A phenylalanine on one of the target's helices sat in the midst of this site, with side chains from the first and third helices of a 66-residue minibinder gathered around it. The target was a DUF2019 domain-containing protein from Cohnella faecalis. Nothing was tested at the bench: the structures and all effects on binding were computed.

Target sequence: MRVIGADTLELVQKQINDFIDAAIQHGECTEIGNSKLGNKFYKKIMMSSEVIKSSEKGKEVFLELMKHPNISVRLWSASFAYQNNPIEAEQVLQDIIGIKKSLVSFTAEITLNELKSGRLLM

Starting binder: MTELEKVRKKLYKIIRKIAENTGEYTQSIAELMDKMEEKAETDPDAKEFIELLKEYIKLIKEENAQ

This is the structural model for those sequences.
């Protein structure tokens, strides 16, 4: 087995980069109401998240991304981190909810409610 | 209470109603928009959601431009 750890890490890193890019663009689409383009990025978020979740360090990846400067990246990462790290993820979502005049921050409030109720599983 | 805050409250209520009644919530507002647009002609809750969301986006843009 030739450099499997390094190749696997590089493949996961590409998925992390794709997740970040898709989340940023999804957030921009959300703010302007471009649902068609937003849904393309939503699918990319979900596809990349499956690879990240399956990786050895996937839980740690989402915890780290909850500190990202982009609000949409933090929102998606907190949602994926919620099941395993509910206290930390809730704090990040609460901080996002305080951001005014943003549809992305509005969705964080609803998302947190749905996670806490158990209707939303990520 | 500002118009933005009034629309925000109504939008929150309609999304919760839809989620509780149908199980149709995703974190992607874009996907929720597409699903509700498909049935807005026959479903008054879907129609109300679309109208409120468009108004909310408009009001946010107006506030951010000031």
């Amino acid at each position: 087995m030739r450099v499997i750890g390094a190749d696997t890490l590089e493949l996961v890193q590409k998925q992390i980069n794709d997740f970040i890019d898709a989340a940023i663009q999804h957030g921009e689409c959300t703010e302007i109401g471009n649902s068609k383009l937003g849904n393309k990025f939503y699918k990319k978020i979900m596809m990349s998240s499956e690879v990240i979740k399956s990786s050895e360090k996937g839980k740690e990846v989402f915890l780290e991304l909850m500190k990202h400067p982009n609000i949409s990246v933090r929102l998606w990462s907190a949602s994926f981190a919620y099941q395993n790290n509910p206290i930390e993820a809730e704090q990040v979502l609460q901080d996002i909810i305080g951001i005014k005049k943003s549809l992305v921050s509005f969705t964080a409030e609803i998302t947190l409610n749905e996670l806490k109720s158990g209707r939303l599983l990520m | 209470m500002t118009e933005l805050e009034k629309v925000r409250k109504k939008l929150y209520k309609i999304i919760r109603k839809i989620a509780e009644n149908t199980g149709e919530y995703t974190q992607s507002i874009a996907e929720l928009m597409d699903k509700m647009e498909e049935k807005a002609e026959t479903d008054p809750d879907a129609k109300e959601f679309i109208e409120l969301l468009k108004e909310y986006i408009k009001l946010i843009k107006e506030e951010n431009a000031q």

That phenylalanine was the target's F106. Each step mutated the baseline, meaning the best design so far. Below, mutated positions belong to the binder and the partners they touch belong to the target.

The first step was R16N, in helix 1, where the arginine only grazed the target's N113. The mutation was predicted to impair binding. The asparagine hydrogen-bonded to N113, but the binder's A30 and N64 lost their hydrogen bonds to N39 and the K101 backbone, which may have outweighed the gain.

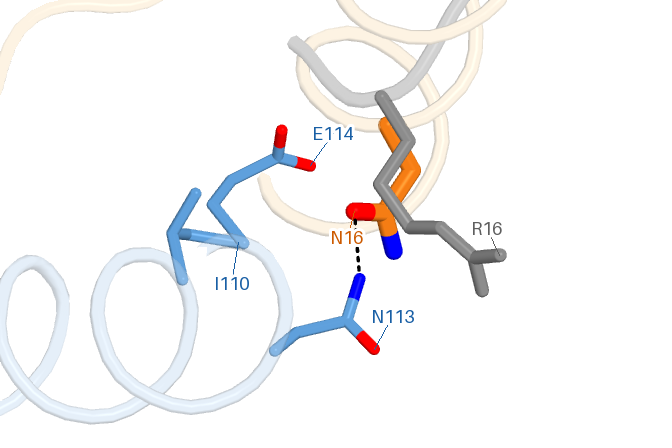
R16N near the target's I110, N113 and E114, with the old side chain in gray, the new one in orange and target residues in blue. Each close-up shows one of several predicted models, with close polar atoms joined by dashes; only those that persist from model to model count as bonds in the text.

Step 2 was Y12F+Q27Y+D34E+I57R. Y12 had lain against F106, E109 and I110, while Q27, in the loop after helix 1, touched L75, W76 and T111 and hydrogen-bonded to S79. D34 in helix 2 bonded to S35 and N39, and I57 in helix 3 touched L103. By the model, this variant was far less likely to bind. Y27 gave up S79 and leaned toward L120 and M122, E34 kept only N39, F12 added N113, and R57 reached the T30 backbone. Losing polar anchors was a plausible cause, but no single mutation could be blamed.

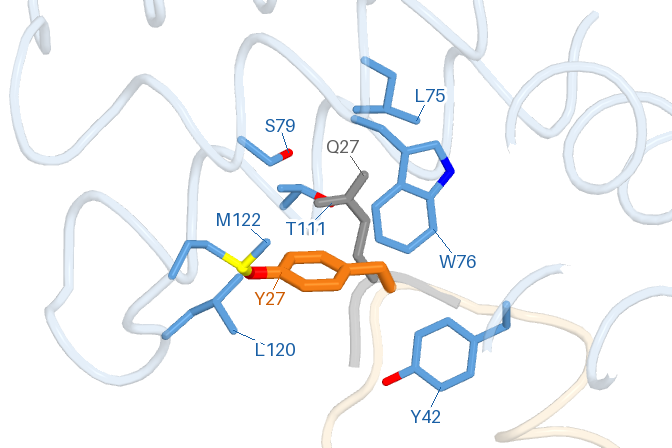
Q27Y among the target's Y42, L75, W76, S79, T111, L120 and M122.

Next came R8I+S28Q+E37D+E63I. R8 had rested on F106 and paired with E109, and E63 had paired with K101. S28 hydrogen-bonded to H26 beside Y42 and W76, while E37 had no lasting partner. The set was expected to hurt badly. The model could not place the binder with confidence, so there were no new contacts to interpret.

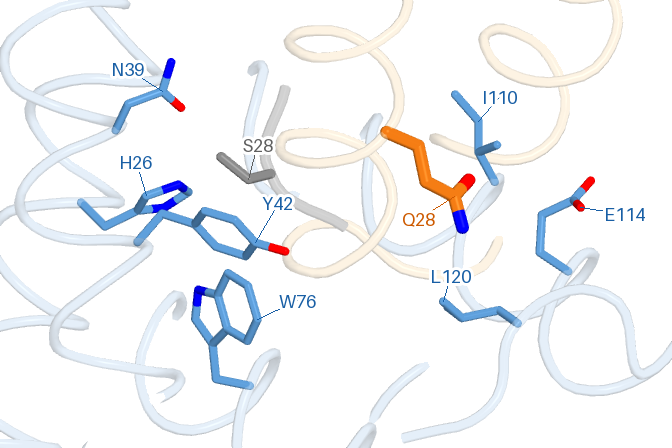
S28Q, overlaid on the earlier design's pose, with the target's H26, N39, Y42 and W76 among the residues drawn.

In step 4, R8V+D34R+E63W+N64D replaced the same two salt-bridging residues, along with D34, bonded to S35 and N39, and N64, bonded to the K101 backbone. Predicted binding fell sharply. V8, W63 and D64 found no stable partners, and R34 merely brushed N39. Stripping polar contacts from all three helices at once probably loosened the fit.

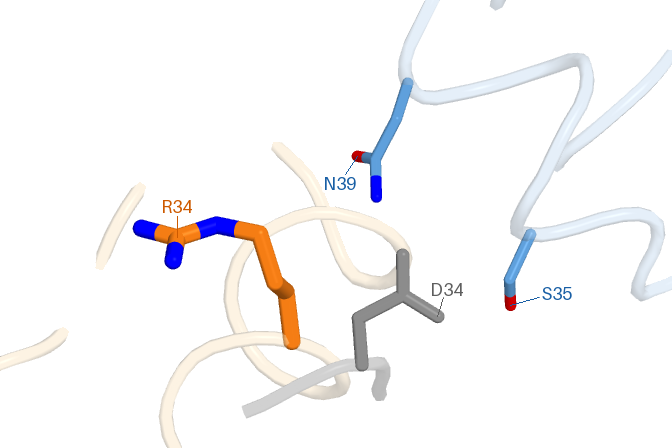
D34R beside the target's S35 and N39.

Step 5 combined L11P+R16K+E63M+N64F. L11 had touched F106, R16 had skimmed N113, and E63 and N64 had held K101. The model judged the result much less likely to bind and settled on no reliable pose. Proline inside helix 1 was a reasonable suspect, since it cannot donate the backbone hydrogen bond a helix needs, but it was not tried separately.

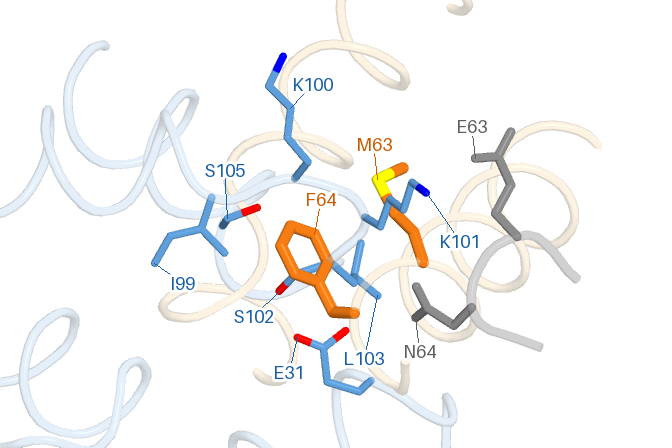
E63M+N64F, overlaid on the earlier design's pose, near the target's K100, K101, S102 and L103.

Step 6 was E37P alone, at a helix 2 position with no consistent target contact. It was predicted to impair binding severely. The proline made no steady contact either, yet the distant binder residue Y25 lost its hydrogen bonds to T111. Most likely the proline distorted helix 2 and shifted how the whole binder sat.

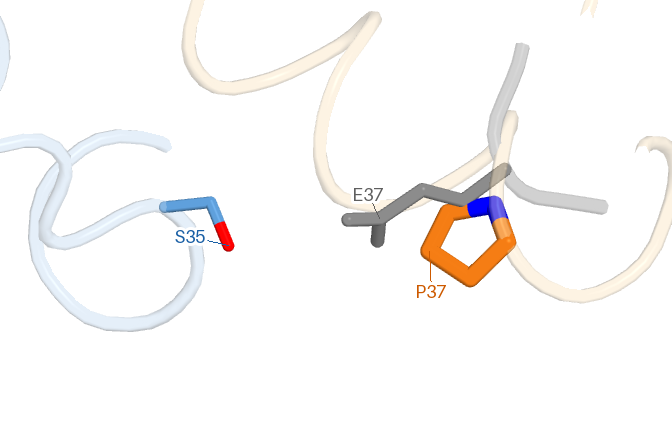
E37P near the target's S35.

With S28L+M33Y+D34L+Y56F, step 7 changed the serine bonded to H26, the methionine lying on S35, the aspartate bonded to S35 and N39, and the tyrosine against L103 and F106. A large loss of binding was predicted. Y33 and F56 kept their predecessors' partners, but L28 touched only Y42 and L34 only S35. Leucine may have been a poor match for the snug, partly polar spot at 28, although the four effects could not be separated.

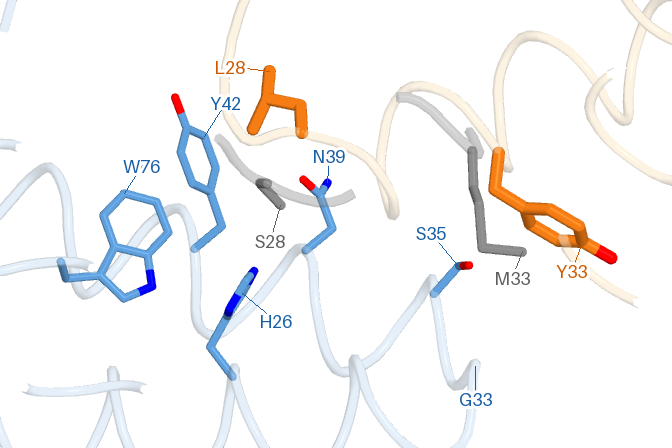
S28L+M33Y with the target's H26, G33, S35, N39, Y42 and W76.

Step 8 was R8E+Y12I+Q27E+E63M. R8 and Y12 had both met F106 and E109, Y12 also I110; Q27 had bonded to S79 beside W76, and E63 had paired with K101. This too was expected to hurt greatly. E27 preserved the glutamine's contacts, but both salt bridges disappeared and I12 reached only F106. Thinner packing and an acid at 8, near the acidic E109, could both have contributed.

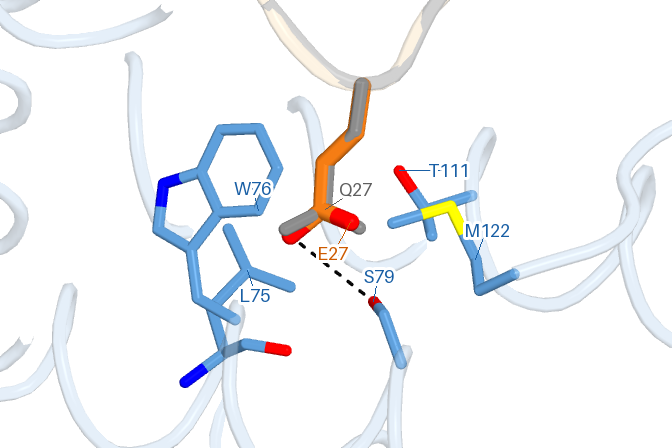
Q27E among the target's L75, W76, S79, T111 and M122.

Step 9 took I57R by itself, replacing an isoleucine that touched only L103. By the model, the design became far more likely to bind, and it took over as the baseline. The arginine still lay on L103, added I32 and G33, and hydrogen-bonded to the backbone of the target's T30 and E31. Its long stem apparently preserved the hydrophobic contact while its tip reached carbonyls at the end of a target helix. The same mutation had been present in step 2, where its companions evidently masked the benefit.

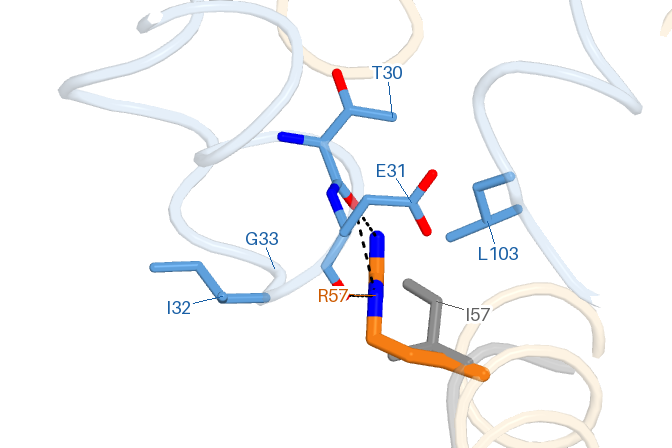
I57R with the target's T30, E31, I32, G33 and L103.

On that baseline, step 10 tried Q27R. The glutamine had been tucked against W76 and T111, with its bond to S79. The swap was predicted to impair binding heavily. Arginine kept W76 but lost S79 and T111, extending instead to M46, L120 and M122. Like the earlier tyrosine, it seemed too large for the glutamine's niche, and it brought a charge into hydrophobic surroundings.

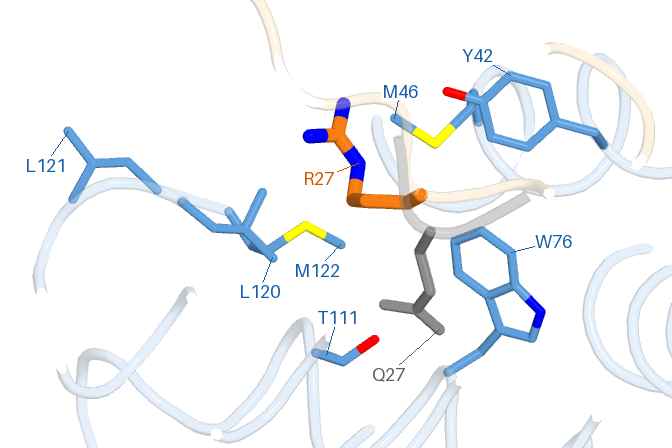
Q27R among the target's Y42, M46, W76, T111, L120, L121 and M122.

Step 11, Y56H, altered the helix 3 ring that lay on L103 and F106. Predicted binding was essentially unchanged, so the tyrosine stayed. Histidine touched only L103, while the binder's R8 traded its E109 salt bridge for backbone bonds to K100 and S102, perhaps in compensation.

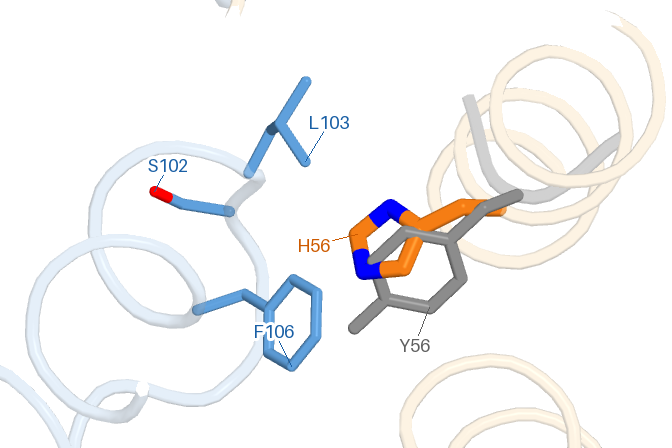
Y56H beside the target's S102, L103 and F106.

Y56Q followed in step 12, replacing the same tyrosine on L103 and F106. It was expected neither to help nor to hurt, and was not kept. Glutamine reached both partners, and the binder's R8 again left E109 for other hydrogen bonds. Neither a ring at 56 nor that salt bridge appeared essential.

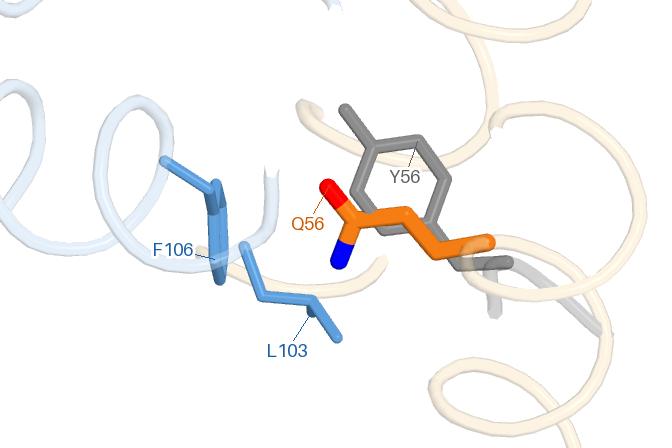
Q56 from the Y56Q mutation against the target's L103 and F106.

Step 13 was A30L, early in helix 2, where the alanine sat against S35, G38 and N39. The model found it less likely to bind. Leucine spread onto C29, T30, G33 and N34, but the binder's E31 lost its bond to Y42 and its D34 no longer packed against K36. The extra bulk probably wedged the helix away from a surface it had approached closely.

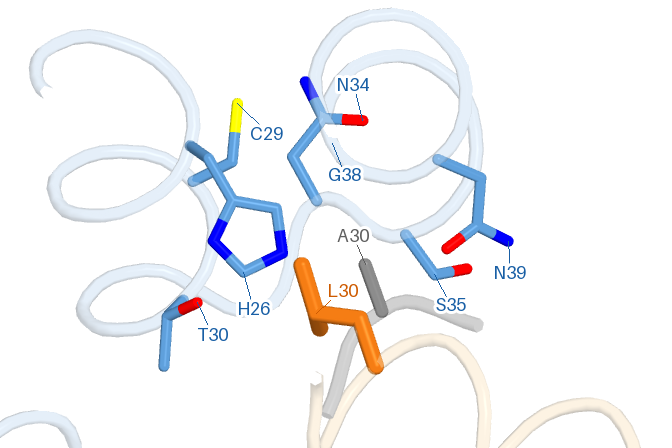
A30L among the target's H26, C29, T30, N34, S35, G38 and N39.

In step 14 the mutations were E31Y+M33E+D34Y+Y56F. The binder's E31 had bonded to Y42, and M33 lay on S35. D34 bonded to S35 and N39 and now also paired with K36, while Y56 touched L103 and F106. Together they were predicted to improve binding, and all four entered the baseline. Y31 rested on Y42 and Y34 covered S35, K36 and N39, while E33 and F56 kept the old partners. Elsewhere, the binder's T26 gained a bond to Y42 and its Y12 one to E114. Broad aromatic packing may have more than replaced the acids' polar contacts, though the credit belonged to the set.

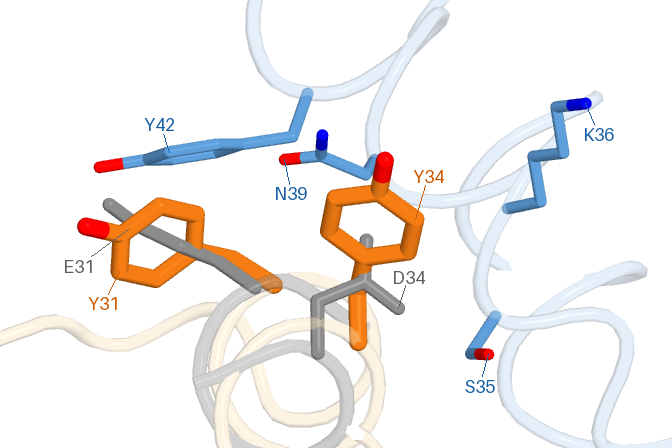
D34Y+E31Y with the target's S35, K36, N39 and Y42.

Step 15, E63D, shortened a glutamate that by then scarcely reached K101. It made no real difference to predicted binding and was dropped. Aspartate did form a salt bridge with K101, but an exposed ion pair competes with water and may have been worth little.

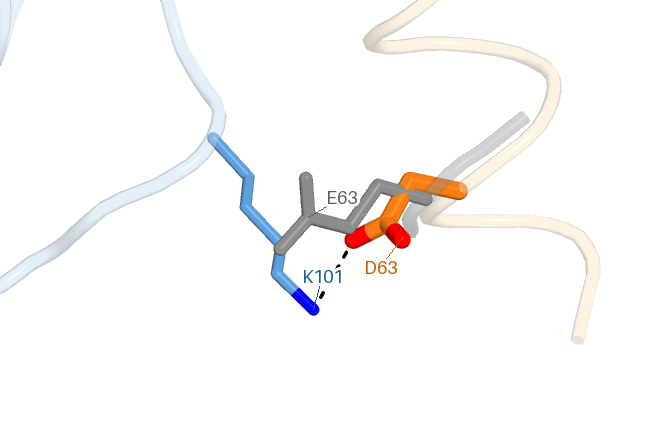
E63D beside the target's K101.

Step 16 was L4F+Y34F+E37D+E63Q. L4 had touched K101, E63 had barely done so, Y34 covered S35, K36 and N39, and E37 bonded to S35. The variant was about as likely to bind, by the model, and the baseline stood. F4 and Q63 lay on K101, D37 lost S35, and F34 kept the tyrosine's partners, suggesting that the ring mattered more than its hydroxyl.

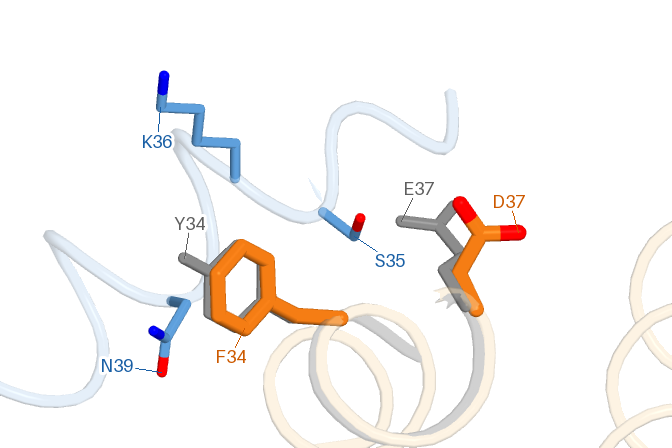
Y34F+E37D with the target's S35, K36 and N39.

The best design was therefore the one from step 14, carrying E31Y+M33E+D34Y+Y56F+I57R. It had a confidently modelled interface and was predicted to be far more likely to bind than the start.

Final binder: MTELEKVRKKLYKIIRKIAENTGEYTQSIAYLEYKMEEKAETDPDAKEFIELLKEFRKLIKEENAQ

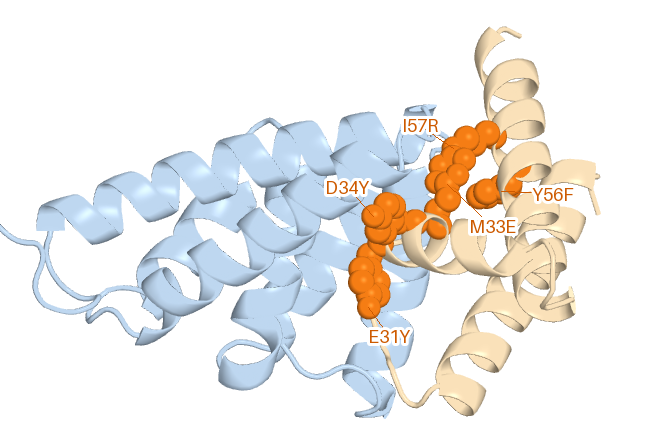
The final complex, with the target in pale blue, the binder in pale orange and the side chains that differ from the start as orange spheres.

The predictions favored a binder that covered the target's F106 and L103 with hydrophobic surface, here from positions 8, 11, 12, 15, 29, 53 and 56, with some freedom at 56. The clearest gain came from arginine at 57, lying on L103 and bonding to the target backbone at T30 and E31. The preferred loop kept glutamine at 27 for S79 and W76, and serine at 28 for H26, although the serine was only ever changed in combination. Helix 2 did best with a small residue at 30 and, as part of a set, aromatics at 31 and 34 against the target's Y42 and S35, K36 and N39. Arginine was preferred to asparagine at 16, while position 63 was forgiving. The model disfavored proline within helices, bulk at 27 or 30, and removing several polar anchors at once.